# Designing a nanobody against a PaaI family thioesterase

The target is a PaaI family thioesterase from Pseudomonadota: MEYRAPDLTEQENFFGIEVPFMRLIGLRPCRIGSDECVTFLPIRHDLINSQGNMHGGTLLSVLDFTMSAAARSHEPYCFSVATINLNTQFLEYARKDITIVGKCIKRGKSISFCEGAVKTEGGRIIATATGVFKLFALPKSGV

The starting nanobody, numbered sequentially along its chain: DVQLQASGGGSVQAGGSLRLSCVASQNIEFIYGMGWYRQVPGSQRERVALIQFRRTKYAGSVEGRFTISRDNAKNSIYLQMNNLKPEDSAVYYCRAASGRGYWGQGTQVTVSS

Here is the predicted structure of the unmutated complex.
Amino acid sequence: MEYRAPDLTEQENFFGIEVPFMRLIGLRPCRIGSDECVTFLPIRHDLINSQGNMHGGTLLSVLDFTMSAAARSHEPYCFSVATINLNTQFLEYARKDITIVGKCIKRGKSISFCEGAVKTEGGRIIATATGVFKLFALPKSGV
Amino acid sequence: DVQLQASGGGSVQAGGSLRLSCVASQNIEFIYGMGWYRQVPGSQRERVALIQFRRTKYAGSVEGRFTISRDNAKNSIYLQMNNLKPEDSAVYYCRAASGRGYWGQGTQVTVSS
Repeated sequence: MEYRAPDLTEQENFFGIEVPFMRLIGLRPCRIGSDECVTFLPIRHDLINSQGNMHGGTLLSVLDFTMSAAARSHEPYCFSVATINLNTQFLEYARKDITIVGKCIKRGKSISFCEGAVKTEGGRIIATATGVFKLFALPKSGV
Repeated sequence: DVQLQASGGGSVQAGGSLRLSCVASQNIEFIYGMGWYRQVPGSQRERVALIQFRRTKYAGSVEGRFTISRDNAKNSIYLQMNNLKPEDSAVYYCRAASGRGYWGQGTQVTVSS
């Protein structure tokens, strides 16, 4: 039986920034660009509630990160992001791995408005969110 | 899902060069992490090179000799392997970190002394 090598992204930053909490949760960065961000979260025992469902706090945390990453998706290495507002609707229980999609709907100079959704492999929507984010420019390399 | 197809393996004398190619089924411009691994029979796959947008990382044993690159127009990543050594002989695999993670089929590299 062949061992599977570790996912390279499990050992790396989260779209250009270090986020220890997302590393603890085990979130995997997947795609970023064109006002969108996609992440993936394998379900683990540490992420569920007493009923065996993905904890609502887990869903909130990965929505927050993925939507904020969408907000900086135009230049992922050039900004950090602070959340101003996050509003989430929990629509279904999740007992399997999830995919999180964030979309930046409107980007102002420093304030971005985003939407997000959590989905299962079959495309079933688990949660939706809206949020407002503040972008902070990071120092550019070499200057 | 992302489908990956690796090619460019072959036999070469020590000190020689090879260039591996990996073509993706999707636009790779926005895939965050892609890389190359290698495996010798009886061992686990080991990471050789990683590219995350413009940042690259290499295993110590290949640093300075191998270069990973990407060509978004061709939906491809490459591994340029210079100054090959017999210990570089392995099956080489490409990987995309999207969703559960996706692997290409392996391509054999054989370096003779």

All structures and effects on binding described here come from computation rather than laboratory measurement.

Variant 1. F30I replaces an aromatic residue in the binder's CDR1 that lies against target I32, G33 and S34 and shares a backbone hydrogen bond with I32. The substitution is expected to reduce affinity greatly, and the starting design remains the incumbent, the best so far. No reliable binding mode emerges. Both side chains are hydrophobic, so hydrophobicity alone seems insufficient at this position.

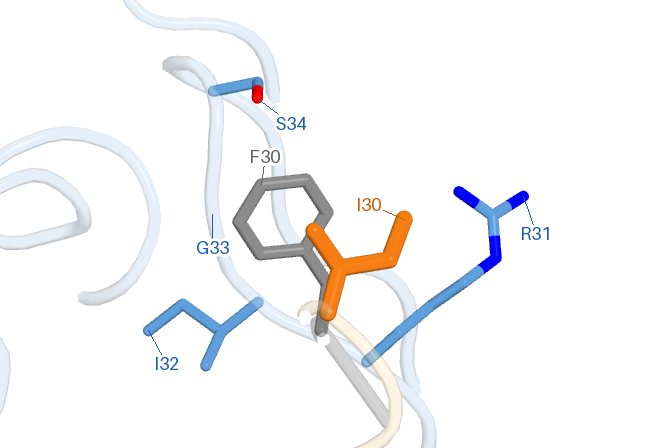
F30I beside target R31, I32, G33 and S34, with the old side chain gray, the new one orange and target residues blue. The close-ups each come from a single predicted structure, whose polar contacts are dashed; the description keeps to bonds found in a majority of the models.

Variant 2. R55V/K57D alters CDR2, where R55 rests on target Y77 and K57 forms a salt bridge with target E12. Reduced affinity is expected, and the pair is dropped. The new contacts are uncertain. An aspartate facing target E12 could turn attraction into repulsion, and valine may be too short to reach Y77, but these effects cannot be separated.

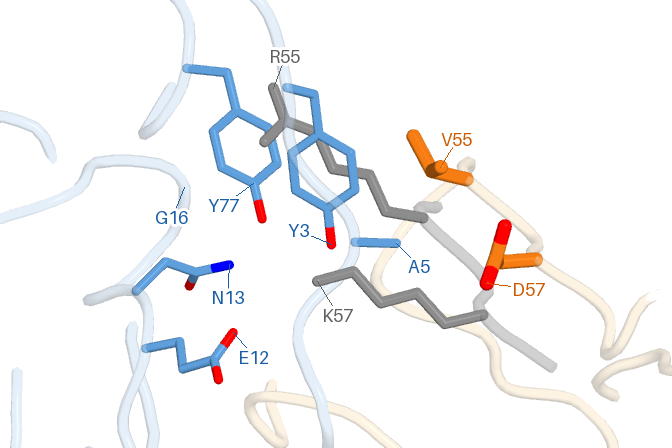
R55V/K57D with nearby target residues, including E12, N13 and Y77.

Variant 3. R100L changes a CDR3 arginine that lies on target F40, forms salt bridges with target D97 and E121, and has a backbone hydrogen bond to target R28. This is expected to reduce affinity sharply, so arginine stays. The variant cannot be placed with confidence. Leucine could still offer a nonpolar surface to the aromatic ring, but it has no charge to answer the acidic patch, which is the likely cost.

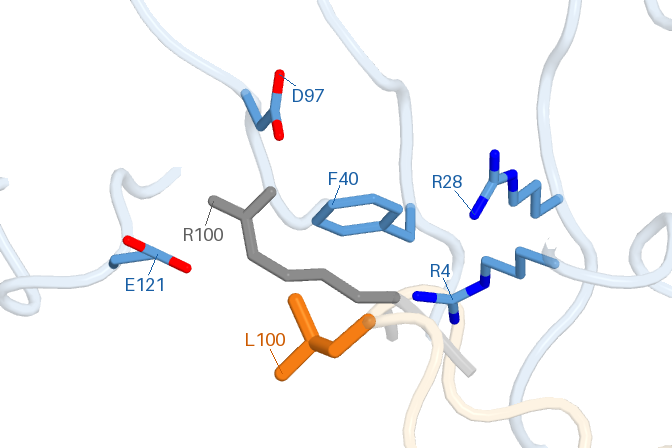
R100L, overlaid on the earlier design's pose, near target R28, F40, D97 and E121.

Variant 4. L50Y puts an aromatic ring in place of a CDR2 leucine that contacts target L8. Predicted affinity is about the same, and the incumbent stands. The binder shifts, leaving Y50 just grazing target E10, while binder Y32 gains packing against target C30. The contact between the leucines appears dispensable, perhaps because the interface can readjust.

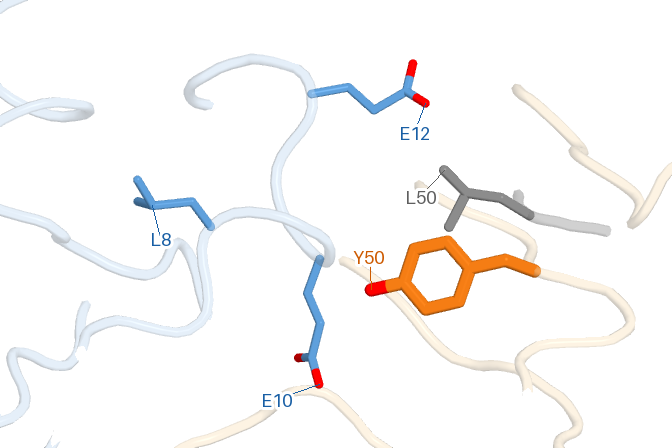
L50Y with target L8, E10 and E12.

Variant 5. N27Q/L50R lengthens a CDR1 amide that only brushes target R31 and introduces a charge where L50 meets target L8. The pair is expected to reduce affinity and is not kept. The modelled complex is unreliable. Since position 50 tolerates tyrosine, a charge beside a nonpolar surface is a more plausible problem than size, although N27Q may contribute.

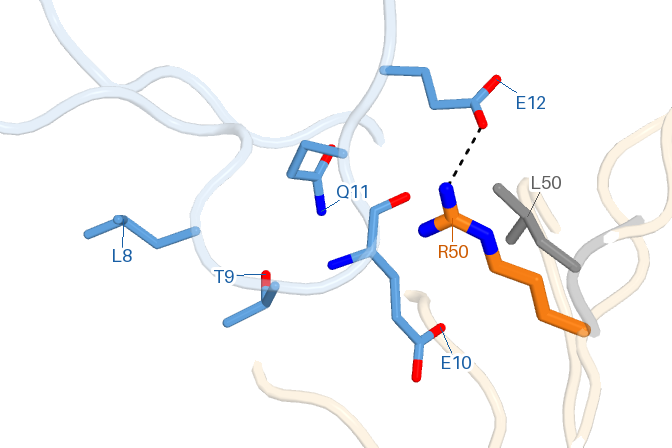
L50R beside the target stretch from L8 to E12.

Variant 6. S98F enlarges a CDR3 serine that makes only glancing contact with target C30 and R31. The expected result is reduced affinity, and the incumbent is unchanged. No dependable structure shows where the ring goes. A rigid aromatic group may simply fit poorly against this target strand.

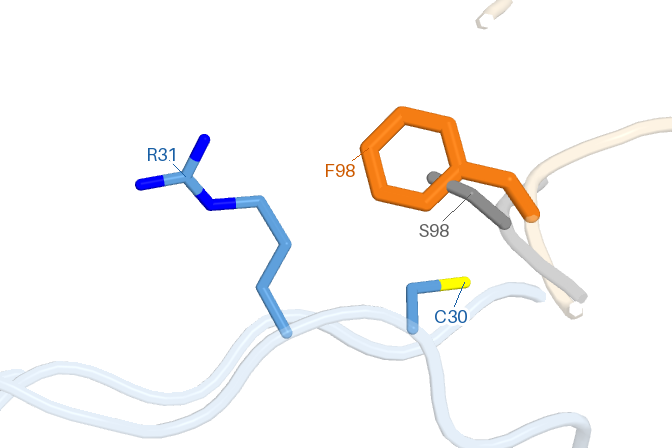
S98F next to target C30 and R31.

Variant 7. Y32R/G101N changes CDR1 and CDR3. Binder Y32 sits against target F15 and P29, hydrogen bonds to the backbone of target N13, and pairs its own backbone with that of target C30. Binder G101 has no lasting contact. A large reduction in affinity is expected, and neither substitution is retained. The binding mode becomes uncertain. Lost aromatic packing is a plausible cause, though replacing glycine could also reshape CDR3.

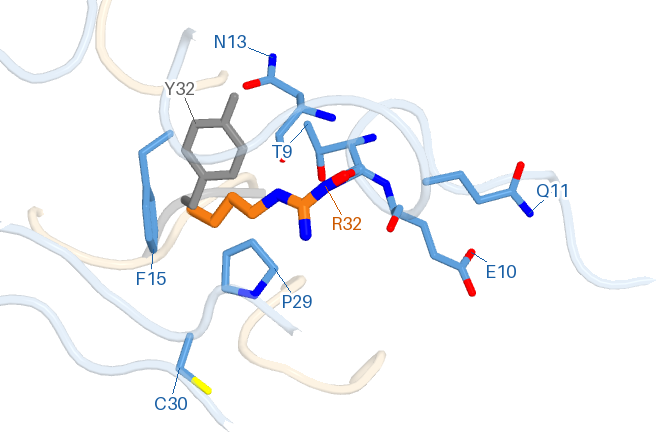
Y32R among target residues including N13, F15, P29 and C30.

Variant 8. R100K exchanges one positive side chain for another at the CDR3 position that contacts target R28, F40, D97 and E121. Affinity is expected to stay much the same, so the incumbent keeps arginine. In a shifted pose, lysine preserves these contacts except for the D97 salt bridge, and binder Y32 gains a hydrogen bond to the backbone of target G16. Set beside R100L, this suggests that positive charge matters more than the particular group carrying it.

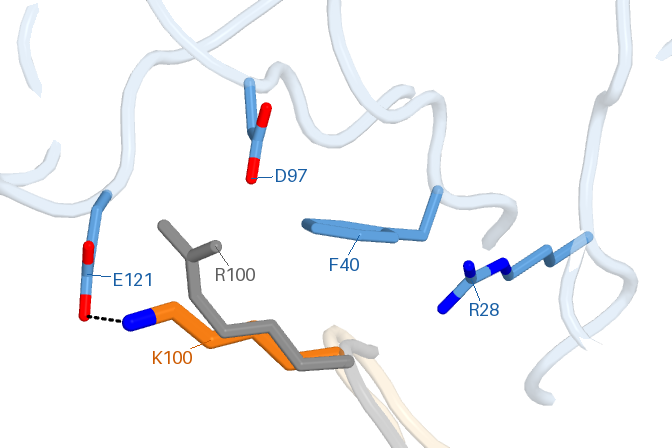
R100K with target R28, F40, D97 and E121.

Variant 9. G35S adds a small polar side chain to a CDR1 position that scarcely reaches target L8. It leaves predicted affinity essentially unchanged and is not carried forward. The serine makes no persistent target contact, while binder Y32 picks up a hydrogen bond to the backbone of target F15. An extra hydrogen bond need not bring a net gain, since polar groups give up bonds with water to form it.

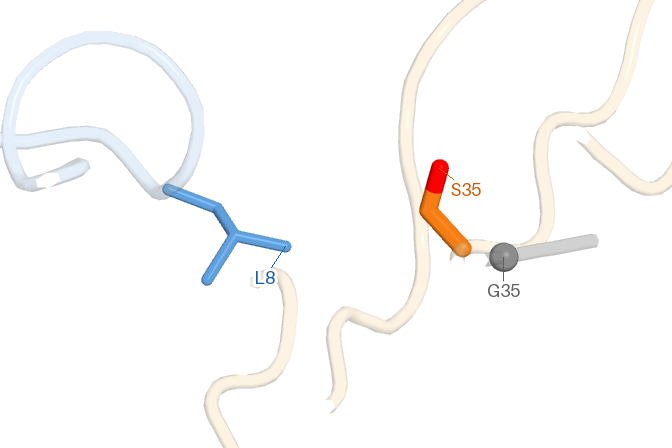
G35S near target L8.

Variant 10. S98I places a branched hydrocarbon at the CDR3 position where serine lightly touches target C30 and R31. It is expected to enhance affinity, and this variant becomes the incumbent. Isoleucine still only skims the same residues. Elsewhere, binder Y32 gains a hydrogen bond to the backbone of target G16, while binder R100 loses its salt bridge with target E121 and sits near the like charge of target R28. These mixed changes do not clearly explain the gain.

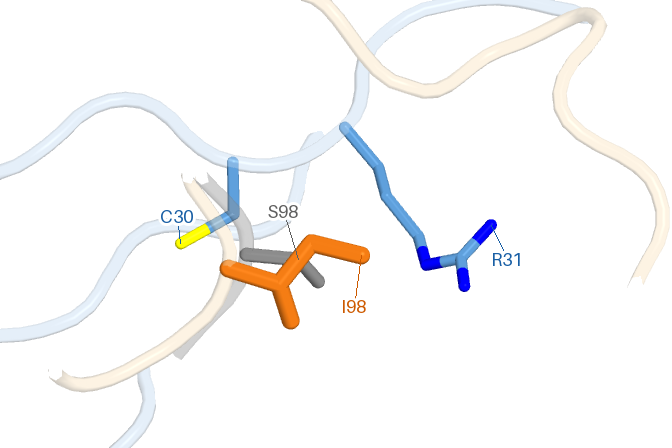
S98I alongside target C30 and R31.

Variant 11. F30E/G99A puts an acid where the CDR1 phenylalanine covers target I32, G33 and S34, and adds a methyl group to a CDR3 glycine whose backbone hydrogen bonds to target R28. Together they are expected to reduce affinity greatly, and both are discarded. No trustworthy pose results. Burying a carboxylate could be costly, and so could restricting the glycine's backbone, but this variant cannot distinguish the two.

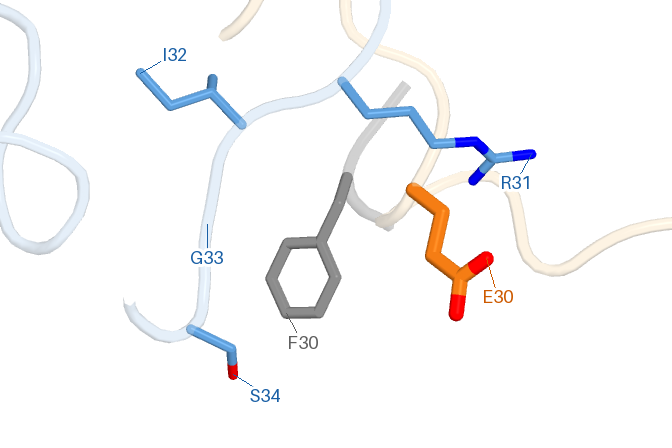
F30E, superimposed on the earlier design's pose, with target R31, I32, G33 and S34.

Variant 12. Y32E replaces the CDR1 tyrosine, which in the incumbent nestles against target F15, P29 and Y77 and hydrogen bonds to the backbones of target G16 and C30. Expected affinity is much reduced, so tyrosine remains. The new contacts cannot be assigned reliably. This single substitution shows that position 32 matters in its own right, probably because a short, charged side chain is a poor partner for aromatic rings and proline.

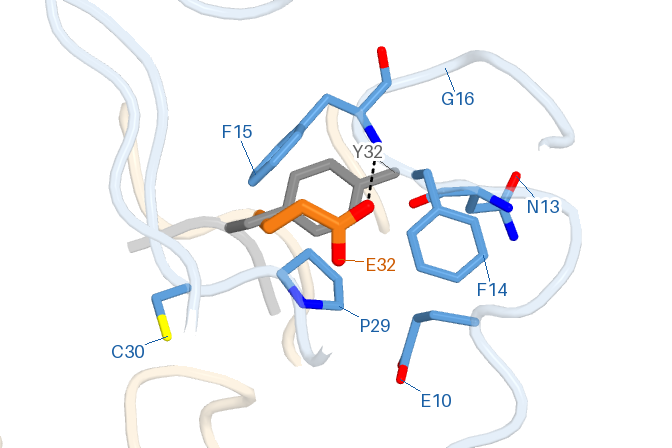
Y32E amid target residues including N13, F15, G16, P29 and C30.

Variant 13. I98L swaps the CDR3 isoleucine, in marginal contact with target C30 and R31, for its isomer. Enhanced affinity is expected, and leucine enters the incumbent. L98 now packs against both target residues. Moving the branch one carbon farther from the backbone apparently lets the same nonpolar volume meet the strand more closely. Given the result with phenylalanine, shape seems to count for more than bulk.

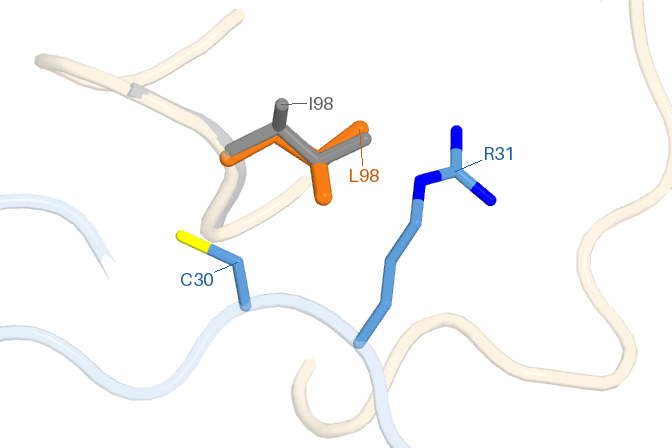
I98L beside target C30 and R31.

Variant 14. R95N/L98F alters CDR3 at R95, which lies near the like charge of target R28, and at L98, which rests on target C30 and R31. The combination is expected to reduce affinity severely, and the incumbent holds. Its placement on the target is uncertain. Phenylalanine at 98 is a suspect because it was also unfavorable alone. Removing R95 might ease repulsion or disturb the loop, but its own effect is unknown.

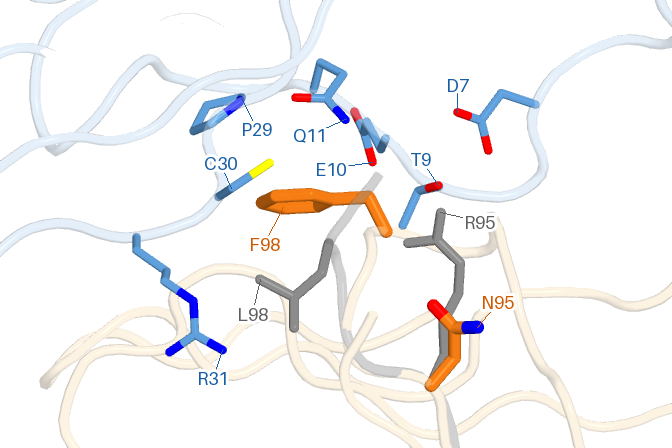
R95N/L98F, laid onto the earlier design's pose, with target residues including Q11, P29, C30 and R31.

Variant 15. Y32V/G99P changes CDR1 and CDR3 together. Binder Y32 now hydrogen bonds with target N13, G16, C30 and Y77 and lies against F15, P29 and Y77, while the backbone of binder G99 bonds to target R28. A steep reduction in affinity is expected, and the pair is set aside. Modelling yields no convincing complex. Valine lacks tyrosine's ring and hydroxyl, and proline constrains the backbone and removes its amide hydrogen, so either could be responsible.

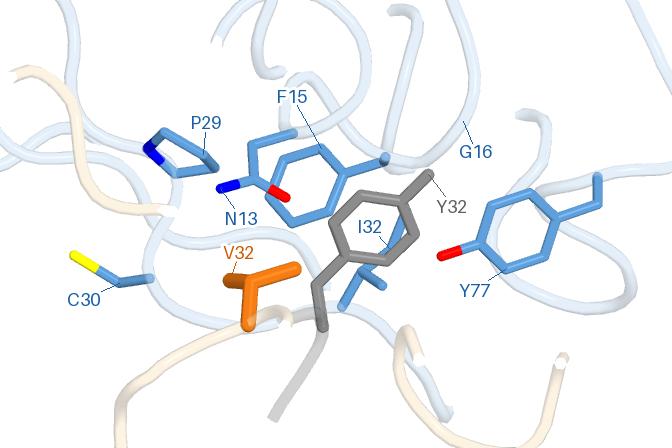
Y32V with target N13, F15, G16, P29, C30, I32 and Y77.

Variant 16. Y32F/L98S removes the hydroxyl from the CDR1 tyrosine that bonds to target N13, G16 and Y77, and restores serine where leucine meets target C30 and R31. This is expected to reduce affinity greatly, so the incumbent is retained. Binder F32 keeps its packing with target F15 and P29 and its backbone bond to C30, but loses the other hydrogen bonds and the Y77 contact. Binder S98 merely grazes target C30. Hydrogen bonds from binder Q26 to target R31 and from binder Q52 to target Y77 also disappear, although binder R100 regains its salt bridge with target E121. Serine is already known to be less favored at 98, so the loss cannot be assigned to the hydroxyl alone.

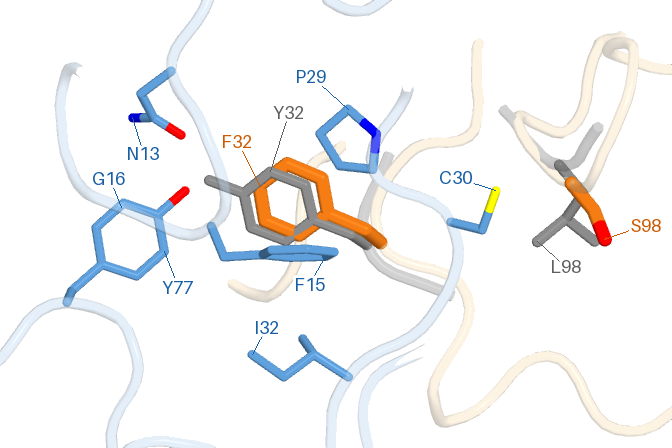
Y32F/L98S among target residues including N13, F15, G16, C30 and Y77.

Variant 17. G99A, now on its own, replaces the CDR3 glycine whose backbone hydrogen bonds to target R28. The added methyl group is expected to reduce affinity sharply, and glycine is kept. Alanine contacts target F40, but the R28 bond is gone and the binder shifts. Binder Y32 loses its hydrogen bond and packing with target Y77, and binder L98 no longer packs against target C30. Glycine probably permits a close approach or a loop conformation on which these other contacts depend.

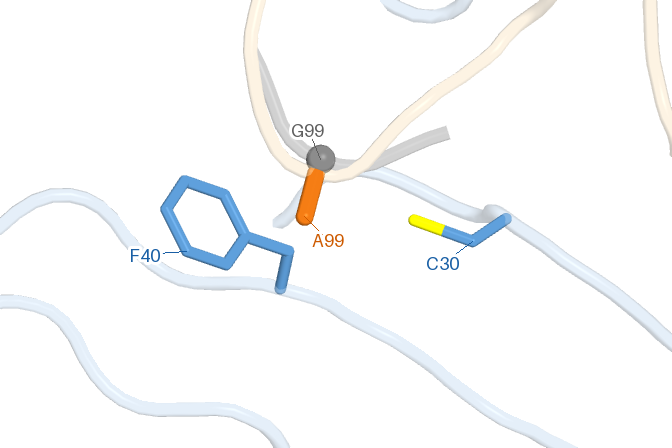
G99A near target C30 and F40.

Variant 18. F30T/F53L replaces two phenylalanines: F30 in CDR1, which covers target I32, G33 and S34, and F53 in CDR2, which in the incumbent leans on target I32. The pair is expected to enhance affinity and joins the incumbent. T30 keeps the backbone bond to target I32 and the packing with I32 and G33, gives up S34, and adds a hydrogen bond to target R31. L53 contacts target I32, P76 and Y77, and binder R100 recovers its salt bridge with target E121. Threonine is branched like the unfavorable isoleucine but has a hydroxyl, which may suit the neighboring target arginine. The broader packing of leucine may matter as much, so the credit belongs to the pair.

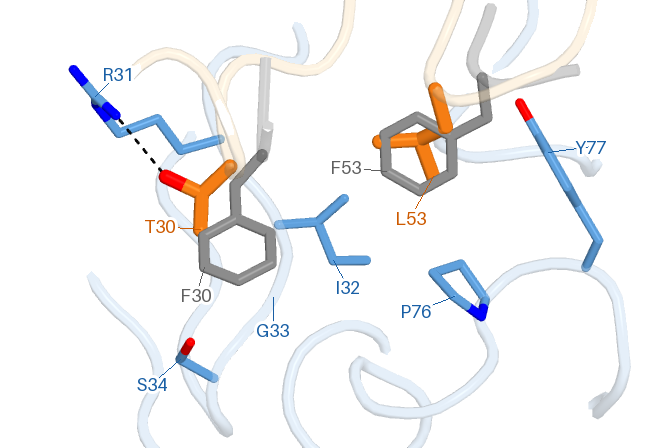
F30T/F53L with target R31, I32, G33, S34, P76 and Y77.

The best design overall is variant 18, which carries F30T/F53L/S98L relative to the start. These substitutions are expected to enhance affinity greatly, and the interface is predicted with confidence.

Its sequence is: DVQLQASGGGSVQAGGSLRLSCVASQNIETIYGMGWYRQVPGSQRERVALIQLRRTKYAGSVEGRFTISRDNAKNSIYLQMNNLKPEDSAVYYCRAALGRGYWGQGTQVTVSS

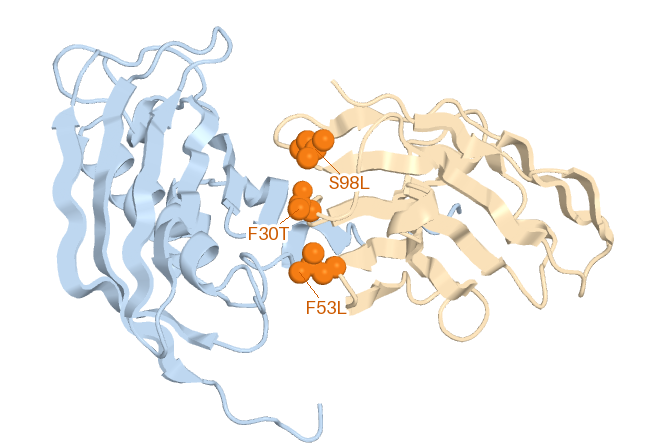
The final complex, with the target pale blue, the binder pale orange and the side chains that differ from the start as orange spheres.

The predictions favor a binder that holds the target strand from R28 to G33 with both CDR1 and CDR3. Binder positions 30, 32 and 99 make backbone hydrogen bonds along this strand. Tyrosine is preferred at 32, where its ring meets target F15 and Y77 and its hydroxyl can bond to the surrounding loops. Threonine at 30 together with leucine at 53 is favored over the original phenylalanines, combining a polar contact to target R31 with nonpolar contacts to target I32, P76 and Y77.

In CDR3, the predictions favor a medium aliphatic side chain at 98, with leucine ahead of isoleucine, then glycine at 99 and a long positive side chain at 100, either arginine or lysine, facing target F40 and the acidic patch beside it. Supporting contacts come from binder Q26 to target R31, from binder R47 to target L8 and T9, and from binder Q52 and R55 to target Y77, though none is tested in isolation. Serine at binder position 35 and tyrosine at 50 are tolerated without predicted benefit.

The single substitutions point to avoiding isoleucine at binder position 30, glutamate at 32, phenylalanine at 98, even a methyl group at 99, and a nonpolar residue such as leucine at 100. Glutamate at 30, arginine at 50 and aspartate at 57 also warrant caution, but their predicted losses come only from paired substitutions.